Case Study: An 85-Residue Helical Minibinder on an LTXXQ Motif Family Protein

The target is an LTXXQ motif family protein from Magnetospirillum, possibly a single domain of it. The structures described here, and the verdicts on each change, are computed, not measured.

Target sequence: MVKPSRALLFTLPLVWSSLALAEPTSPGKNEPVLTQQDLTARHVKACDDHYAHRGGELGYQEARLKLTEPQKSAFAKYRQDSLAAAETIRTACHANGPKAGVKPTVLEREASKEAHLKLELQSLQETRPALEAFYATLTPSQKETFDREPSDKDGKAGKSKASPHEKN
Starting design: MAKKELEFSDDLSEEAQEAVQENYDIDYDALEINKEYDDELVRKGIVKYTLEQIDQLDDDKLGDYKEEILDLLSEEFGVDLDFDD

A model of the two together, with the target as the first chain:
């Protein structure tokens, strides 16, 4: 493993960056002004990506758990409730997009944050019964897999190479 | 997980093909499960999420060829891997 930029990270004090002249702009560098259409499209894409991400998590776990047919039935209910809650959040996201030339006040930003958190809480509450019913169908091995977050490298880092990993 | 052989283009190096086939346990079932879903956003989300999990693997052999393999899988499953801004 090479450390390509180790020294540069230690030598840039904040005072030096300020004194390096906040050059007003690089000559000839102009950023295009975003239209309302551009702002809306970017916002809608972000809302949709968040929904798609939730769907991705559900599908990944479904495949990874190697569910039996009765377990798939319980998972399908959990998936349905989860995606319905995610769609509610997606719809609210679409309605709360930025407007060109309009800056929200701090009060409006805080109110929007509160409204979003309420929808997230509602999502957890609405999906919990189906999640609990599904979880109850799992074997101990499946529970161990499901309890492990599908996050970066947790399950693979530090494993011994004593034997090949068995697939079952 | 059943082992699954990928169909590589002729442009993928022999070393990458061999490394994937011998030592990489691609969760191909996770990629394929998208076909059981009706919603297009969900289907693309499943493929993208699964490819992101593969991208996070710390595998020395895959690390040498990771970008090429992810590009191949992205194209095969019709997903534009735009992970950043």
């Amino acid at each position: 493993m090479v450390k390509p930029s180790r020294a540069l990270l230690f030598t840039l004090p904040l005072v030096w960056s300020s004194l390096a002249l906040a050059e007003p702009t690089s000559p000839g560098k102009n950023e295009p002004v975003l239209t309302q259409q551009d702002l809306t499209a970017r916002h809608v894409k972000a809302c949709d990506d968040h929904y798609a991400h939730r769907g991705g998590e559900l599908g990944y776990q479904e495949a990874r758990l190697k569910l039996t047919e009765p377990q798939k039935s319980a998972f399908a209910k959990y998936r349905q409730d989860s995606l319905a809650a995610a769609e509610t959040i997606r719809t609210a996201c679409h309605a709360n997009g930025p407007k060109a030339g309009v800056k929200p006040t701090v009060l409006e930003r805080e109110a929007s944050k509160e409204a979003h958190l309420k929808l997230e809480l509602q999502s957890l509450q609405e999906t919990r019964p189906a999640l609990e019913a599904f979880y109850a169908t799992l074997t101990p091995s499946q529970k161990e897999t499901f309890d492990r977050e599908p996050s970066d490298k947790d399950g693979k880092a530090g494993k011994s190479k004593a034997s090949p990993h068995e697939k079952n | 997980m059943a082992k699954k052989e990928l169909e590589f283009s002729d442009d993928l190096s022999e070393e990458a093909q061999e490394a994937v086939q011998e030592n990489y346990d691609i969760d191909y079932d996770a990629l394929e499960i998208n076909k059981e879903y009706d919603d297009e956003l969900v289907r693309k989300g499943i493929v993208k999420y699964t490819l992101e999990q593969i991208d996070q693997l710390d595998d020395d052999k895959l690390g040498d060829y990771k970008e090429e393999i992810l590009d191949l899988l992205s194209e095969e499953f019709g997903v534009d891997l735009d992970f950043d801004d």

The binder meets the target through its helix 1, its helix 2 and the loop between them. Most of the surface it covers is one helical stretch of the target, running from Asp48 to Ala63 and including three glycines, Gly55, Gly56 and Gly59. From binder helix 1, Ala30 lies against target Tyr60, and Ile33 against Gly59, Glu62 and Ala63. In the loop, binder Tyr37 hydrogen-bonds to Glu62 and rests on Arg79, while Asp39 hydrogen-bonds to Tyr51; Glu36 sits near Glu62, a pairing of like charges.

Helix 2 contributes the most. Its Leu41 and Val42 cover target Tyr51, with Leu41 also reaching Asp48 and Val42 reaching Gly55 and Leu83. Ile46 sits on Gly56 and Gly59. Tyr49 spans His53, Gly56, Glu57 and Tyr60, where Thr50 and Gln53 also make contact. Gln56 hydrogen-bonds to the backbone of Asp152, in a target loop. Binder helix 3 does not touch the target.

Each variant below carries two changes, made together on the running best, so each verdict belongs to the pair.

1. The first variant combines Asp25 to Ser with Tyr37 to Glu. Asp25, in helix 1, has no lasting contact with the target. Tyr37, in the loop, hydrogen-bonds to target Glu62 and lies against Arg79. The pair is expected to reduce affinity, and the starting design remains the running best. The variant's complex is not modelled reliably, so its new contacts cannot be read. A likely factor is charge: Glu37 would bring a second negative group towards Glu62 and give up the tyrosine's ring.

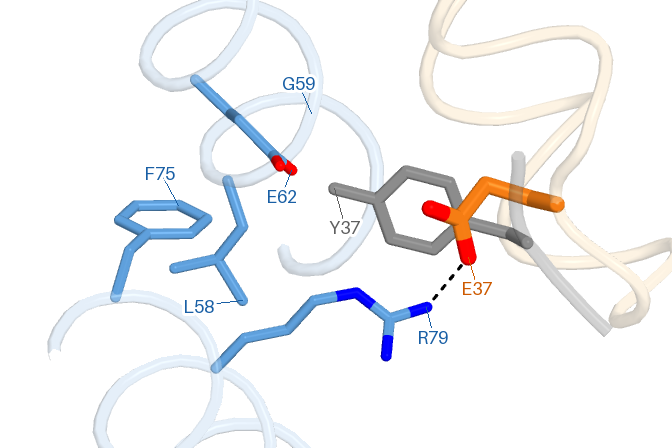
Tyr37 to Glu, with the old side chain in gray, the new one in orange and the target's residues, including Glu62 and Arg79, in blue. Here and below, any dashes link polar atoms that lie close in one sampled model; the discussion ignores those that don't recur across predictions.

2. Two helix 2 positions change next: Glu52 to Tyr and Gln53 to Val. Glu52 only grazes target His53, whereas Gln53 lies on Tyr60. This variant is disfavored by the calculation, and the running best stands. The binder settles in a shifted position, where Val53 still meets Tyr60 but Tyr52 finds no lasting partner. Perhaps the loss of glutamine's polar group matters, though the contacts alone do not account for the result.

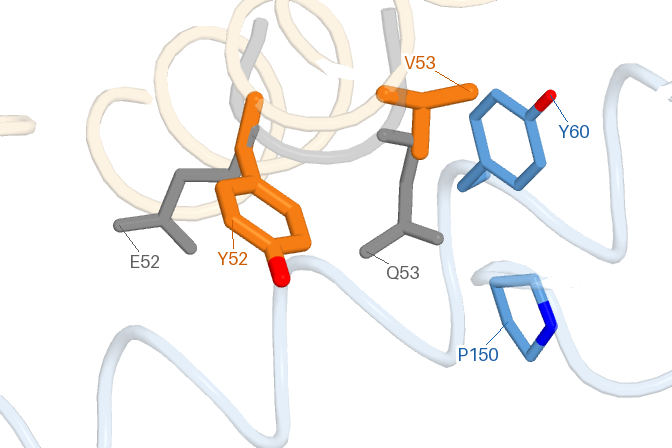
Glu52 to Tyr and Gln53 to Val, with the old binder laid onto the new pose, near target Tyr60 and Pro150.

3. Here Tyr49 becomes Leu and Thr50 becomes Ile, again in helix 2. Tyr49 touches target His53, Gly56, Glu57 and Tyr60; Thr50 touches Tyr60. Together the changes are predicted to be severely damaging, and the running best is kept. No dependable model of the new interface emerges. Leucine is greasy but has neither an aromatic ring nor a hydroxyl, which probably makes it a poor substitute among such mixed neighbors.

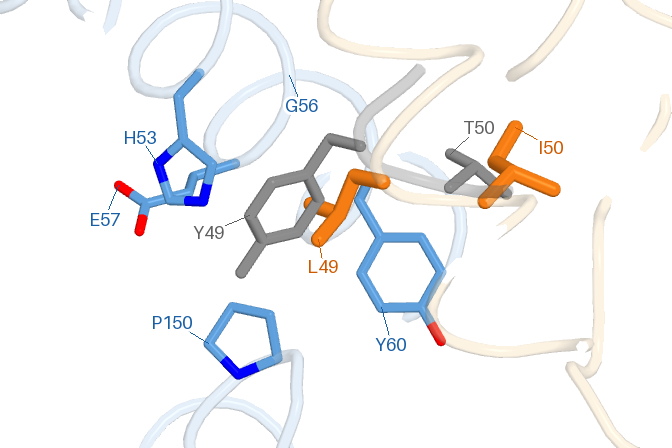
Tyr49 to Leu and Thr50 to Ile, beside target His53, Gly56, Glu57, Tyr60 and Pro150.

4. This variant pairs Glu14 to Asp in helix 1 with Leu70 to Ala in helix 3. Neither original residue has a steady contact with the target. Affinity is expected to fall, so the design before it is retained. The two new residues also stay clear of the target, but the binder shifts: Leu41 gains Ala52 and Gln53 gains Pro150, while Ile33 loses Glu62 and Ala63 and Asp39 loses its hydrogen bond to Tyr51. Alanine is much smaller than leucine, so weaker packing within the binder is one possible cause.

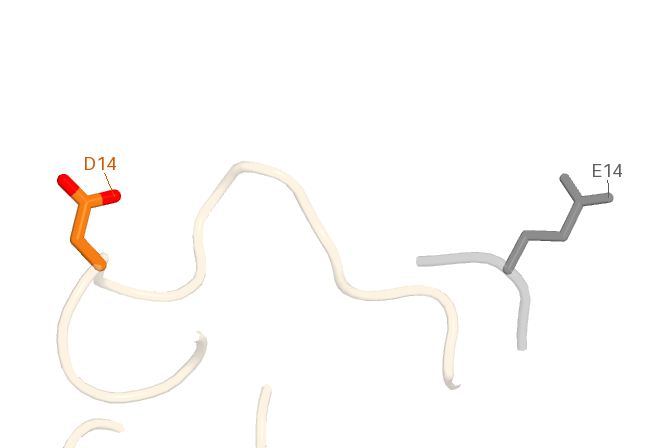
Glu14 to Asp, with the old binder laid onto the new pose and no target residue close enough to be drawn.

5. Ile46 to Tyr and Gln53 to Phe put two aromatic rings into helix 2. Ile46 sits over target Gly56 and Gly59, and Gln53 on Tyr60. The calculation strongly disfavors this variant; the running best does not change. How the new rings would sit is unclear, since the modelled complex is unreliable. Tyrosine is considerably larger than isoleucine, and may be too big for the space beside the glycines.

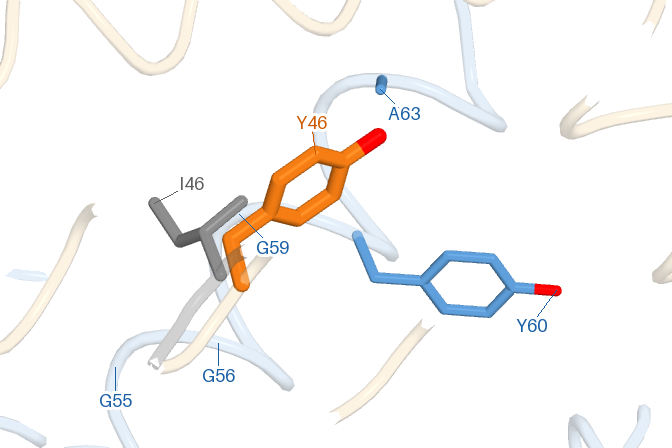
Ile46 to Tyr, near target Gly55, Gly56, Gly59, Tyr60 and Ala63.

6. Tyr37 to Glu appears again, now with Leu41 to Ile. Tyr37 has its hydrogen bond to target Glu62 and its contact with Arg79; Leu41, in helix 2, lies against Asp48 and Tyr51. The pair is predicted to be damaging, and is not carried forward. The new contacts cannot be assigned with confidence. Repulsion between Glu37 and Glu62 is again a plausible contributor, while the part played by the subtle leucine-to-isoleucine change remains open.

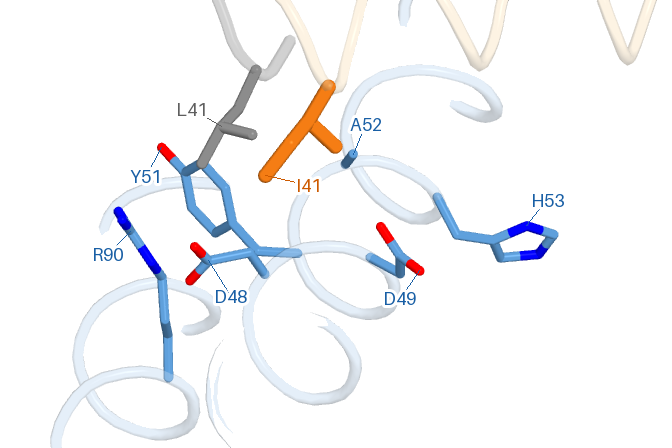
Leu41 to Ile, laid onto the earlier design's pose, around target Asp48, Asp49, Tyr51, Ala52, His53 and Arg90.

7. Asp39 to Met, in the loop, joins Ile46 to His, in helix 2. Asp39 hydrogen-bonds to target Tyr51, and Ile46 covers Gly56 and Gly59. This combination is expected to reduce affinity, leaving the running best in place. Its complex, too, lacks a trustworthy model. Methionine cannot offer the carboxylate that meets Tyr51, and histidine is more polar than isoleucine; either difference could contribute.

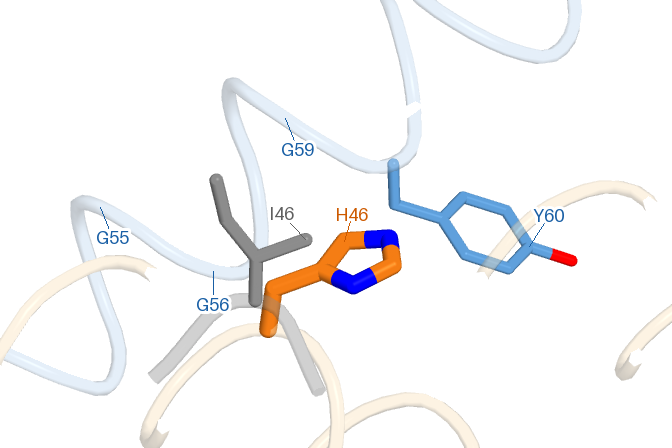
Ile46 to His, near target Gly55, Gly56, Gly59 and Tyr60.

8. Asp29 to Gln, in helix 1, comes with Val42 to Trp, in helix 2. Asp29 lightly touches target Ala63 and Lys66; Val42 contacts Tyr51, Gly55 and Leu83. The variant is disfavored by the calculation and set aside. Trp42 now covers Gly55 and Gly59, and the whole binder moves. Ala30 gains Gly59 and Leu41 gains Ala52, but the hydrogen bonds from Tyr37 to Glu62 and from Asp39 to Tyr51 disappear, as does Ile46's contact with Gly59. Tryptophan's bulk probably forces some of this rearrangement.

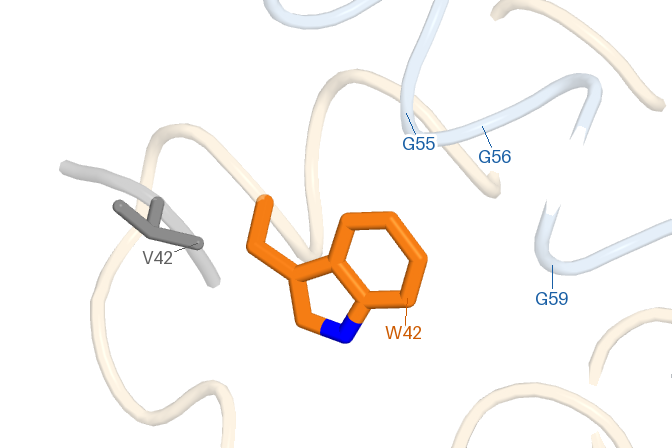
Val42 to Trp, with the old binder laid onto the new pose, over target Gly55, Gly56 and Gly59.

9. Both changes fall in helix 1: Asp29 to Glu and Ile33 to Tyr. Asp29 makes slight contact with target Ala63 and Lys66, while Ile33 rests on Gly59, Glu62 and Ala63. The result is predicted to be highly damaging, and the running best holds. No new contacts can be stated reliably. The larger, more polar tyrosine may fit poorly where isoleucine met small residues.

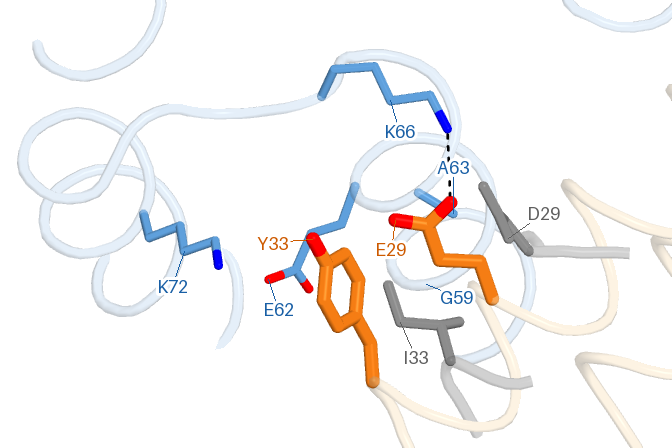
Asp29 to Glu and Ile33 to Tyr, near target Gly59, Glu62, Ala63, Lys66 and Lys72.

10. Ala30 to Ile and Leu41 to Phe enlarge one side chain in each interface helix. Ala30 lies on target Tyr60, and Leu41 on Asp48 and Tyr51. A large loss of affinity is expected, and the variant is dropped. Its modelled complex is too uncertain to show where the larger groups go. Both changes add apolar bulk, so crowding is the simplest inference, though which position suffers more cannot be told.

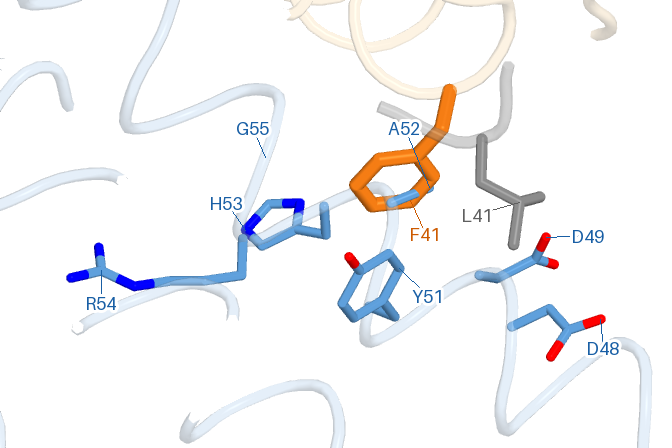
Leu41 to Phe, laid onto the earlier design's pose, around target Asp48, Asp49, Tyr51, Ala52, His53, Arg54 and Gly55.

11. In helix 2, Arg43 becomes Leu and Val47 becomes Ile. Neither original residue holds a steady contact with the target. The calculation strongly favors this pair, and the variant becomes the running best. Leu43 and Ile47 do not touch the target either, yet the binder shifts. Ala30 gains Gly59 and Asn34 gains a hydrogen bond to Arg79, while Tyr37 gives up its hydrogen bond to Glu62 and Thr50 its contact with Tyr60. Since both new side chains are apolar, better packing inside the binder is a possible explanation, not one the contacts prove.

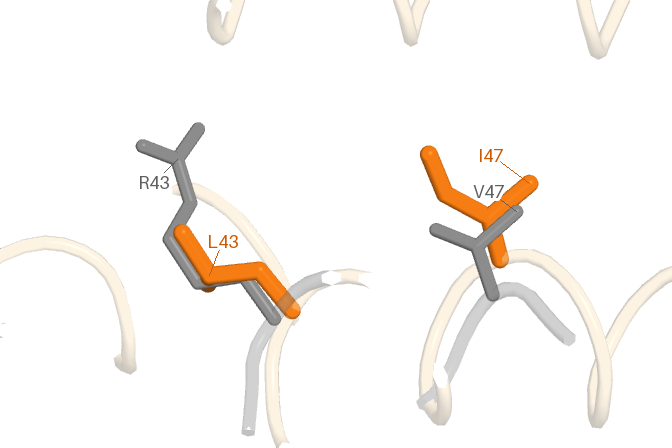
Arg43 to Leu and Val47 to Ile, with no target residue close enough to be drawn.

12. Ala16 to Leu, in helix 1, is tried with Leu70 to Lys, in helix 3. Both original residues lack steady target contacts. The pair is predicted to be severely damaging, so the running best is still the Leu43 and Ile47 design. The complex cannot be modelled with confidence. Exchanging apolar Leu70 for a charged lysine may disturb the binder's own fold, but Leu16 could equally be involved.

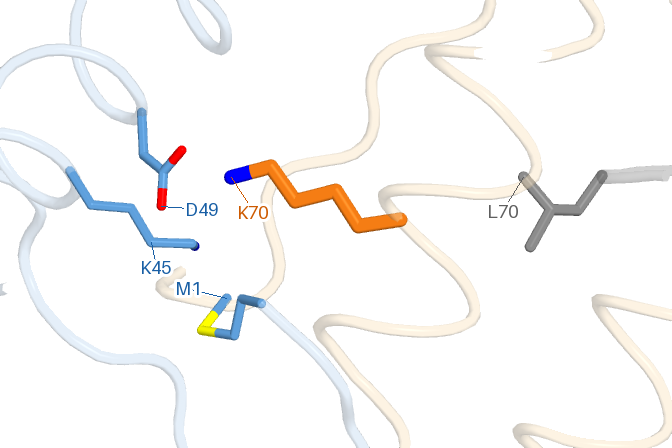
Leu70 to Lys, laid onto the earlier design's pose, with target Met1, Lys45 and Asp49 drawn.

13. Ile33 to Arg, in helix 1, accompanies Phe83 to Tyr, in the loop near the end of the chain. In the running best, Ile33 contacts target Glu62; Phe83 has no steady contact. Affinity is expected to drop sharply, and the variant goes no further. Arg33 finds no lasting partner, despite the negative charge of nearby Glu62, and Tyr83 finds none either. The binder shifts, and Asp29 loses a salt bridge with Lys66. Losing isoleucine's apolar contact likely costs more than the new charge repays.

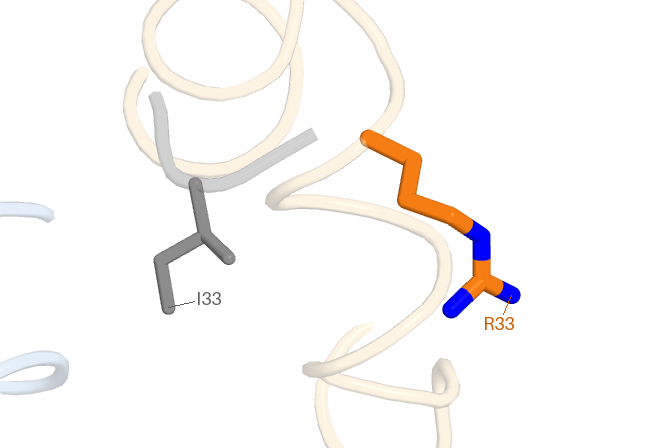
Ile33 to Arg, with the old binder laid onto the new pose and no target residue close enough to be drawn.

14. Two loop positions change: Tyr37 to Arg and Asp82 to Glu. Tyr37 lies against target Arg79, and Asp82 comes lightly near Lys45. This variant is strongly disfavored by the calculation, and the running best survives it. Its new contacts are not reliably modelled. Arg37 would set one positive charge near another at Arg79, a probable source of repulsion.

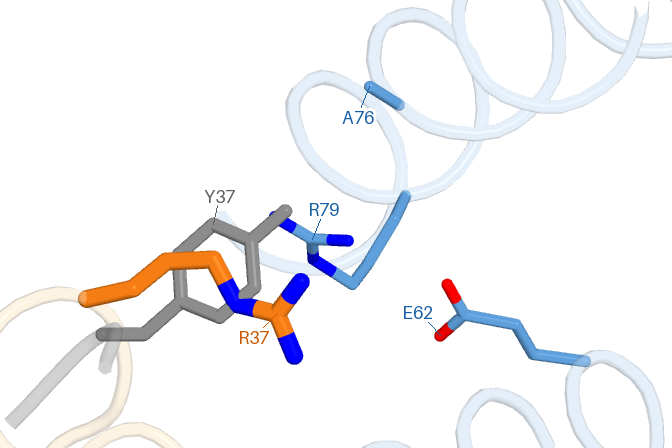
Tyr37 to Arg, near target Glu62, Ala76 and Arg79.

15. Helix 2 changes at Tyr49 to Ala and Gln56 to Leu. Tyr49 now touches target Pro150 as well as His53, Gly56, Glu57 and Tyr60; Gln56 lies on Ser151. The pair is predicted to be highly damaging and is not adopted. No dependable pose is available for it. Alanine is far too small to span all the residues that tyrosine reaches, and leucine cannot hydrogen-bond near the polar Ser151.

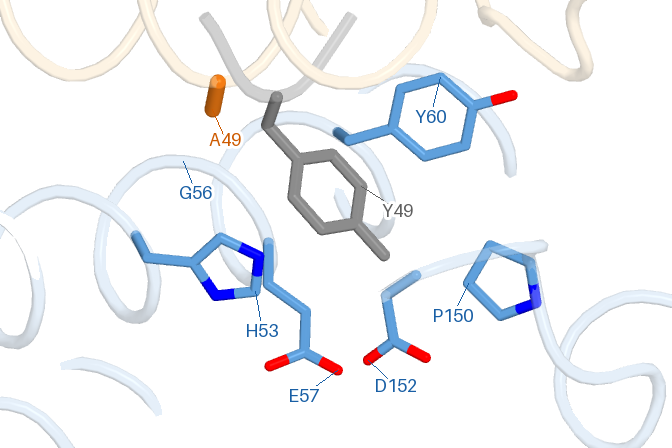
Tyr49 to Ala, laid onto the earlier design's pose, beside target His53, Gly56, Glu57, Tyr60, Pro150 and Asp152.

16. Asp27 to Gly, in helix 1, is combined with Leu70 to Tyr, in helix 3. Neither starting residue has a steady contact with the target. The combination is predicted to be advantageous, and it becomes the running best. Gly27 lightly touches Tyr60, Tyr70 remains away from the target, and a small shift brings Ile26 onto Ala63. Removing a charged side chain may ease helix 1 towards this surface, but Tyr70's share is unknown.

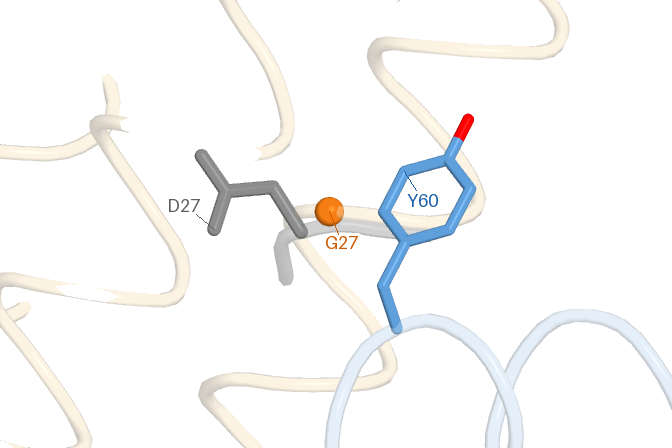
Asp27 to Gly, near target Tyr60.

17. Asp29 to Glu, in helix 1, returns alongside Gly45 to Arg, in helix 2. Asp29 grazes target Ala63 and Lys66, and Gly45 grazes Ala52 and Gly56. A large loss of affinity is expected, and the running best remains as it was. Arg45 does gain contacts, with Ala52, His53 and Gly56, including a hydrogen bond to His53, and Glu29 lies on Ala63. But the binder moves, and Ala30 loses Gly59, Ile33 loses Ala63 and Val42 loses Leu83. Arginine's size probably makes room for itself at the expense of these apolar contacts.

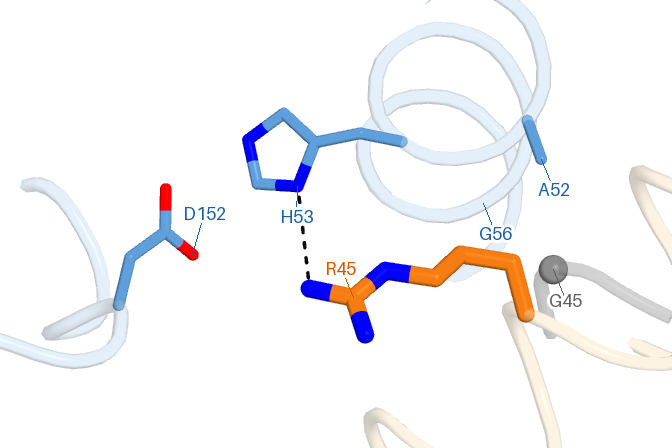
Gly45 to Arg, near target Ala52, His53, Gly56 and Asp152.

The best design overall is therefore the one reached at variant 16, carrying Gly27, Leu43, Ile47 and Tyr70. It is predicted to bind far better than the starting design, and its interface is modelled with confidence.

Final design: MAKKELEFSDDLSEEAQEAVQENYDIGYDALEINKEYDDELVLKGIIKYTLEQIDQLDDDKLGDYKEEIYDLLSEEFGVDLDFDD

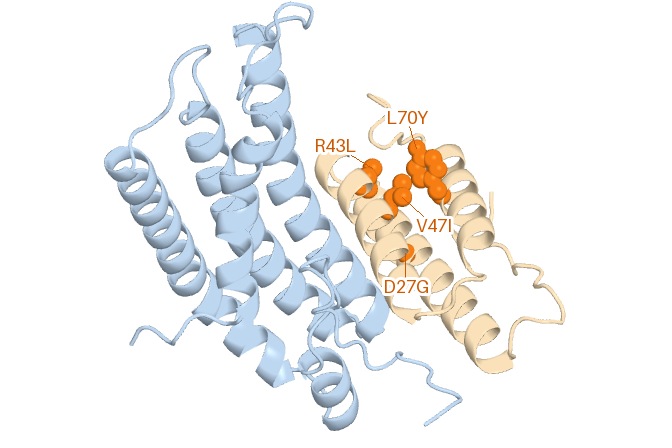
The whole final complex, with the target in pale blue, the binder in pale orange and the side chains that differ from the start shown as orange spheres.

What this target wants, as far as the predictions show, is a close-fitting apolar strip edged with well-placed polar groups. Along the strip, they favor small or medium apolar side chains: alanine at 30 by Gly59, isoleucine at 33 by Glu62 and Ala63, leucine at 41 by Asp48, Tyr51 and Arg90, valine at 42 by Gly55 and Leu83, and isoleucine at 46 over Gly56 and Gly59. Larger or more polar replacements at these positions all fare worse, always beside a second change. Gly45 is also best left small.

Tyr49 appears central. It reaches His53, Gly56, Glu57 and Tyr60 and hydrogen-bonds to the backbone of Ser151; variants with leucine or alanine there fall far behind. Position 37 favors tyrosine, between acidic Glu62 and basic Arg79, over a side chain of either charge. Polar groups suit the edges: Asn23 with Tyr60, Asn34 with Arg79, Asp39 with Tyr51, Glu52 with His53 and Lys153, and Gln53 and Gln56 with Ser151. Asp29, near Lys66, is best kept, since even glutamate appears only in variants that do much worse.

Residues away from the target matter too. Apolar Leu43 and Ile47 come with the largest predicted gain, and position 70 appears to prefer a large tyrosine to alanine or lysine, though no variant isolates any of these effects. The predictions advise against forcing bulk onto the glycines, placing like charges together, or trading many modest contacts for one new hydrogen bond.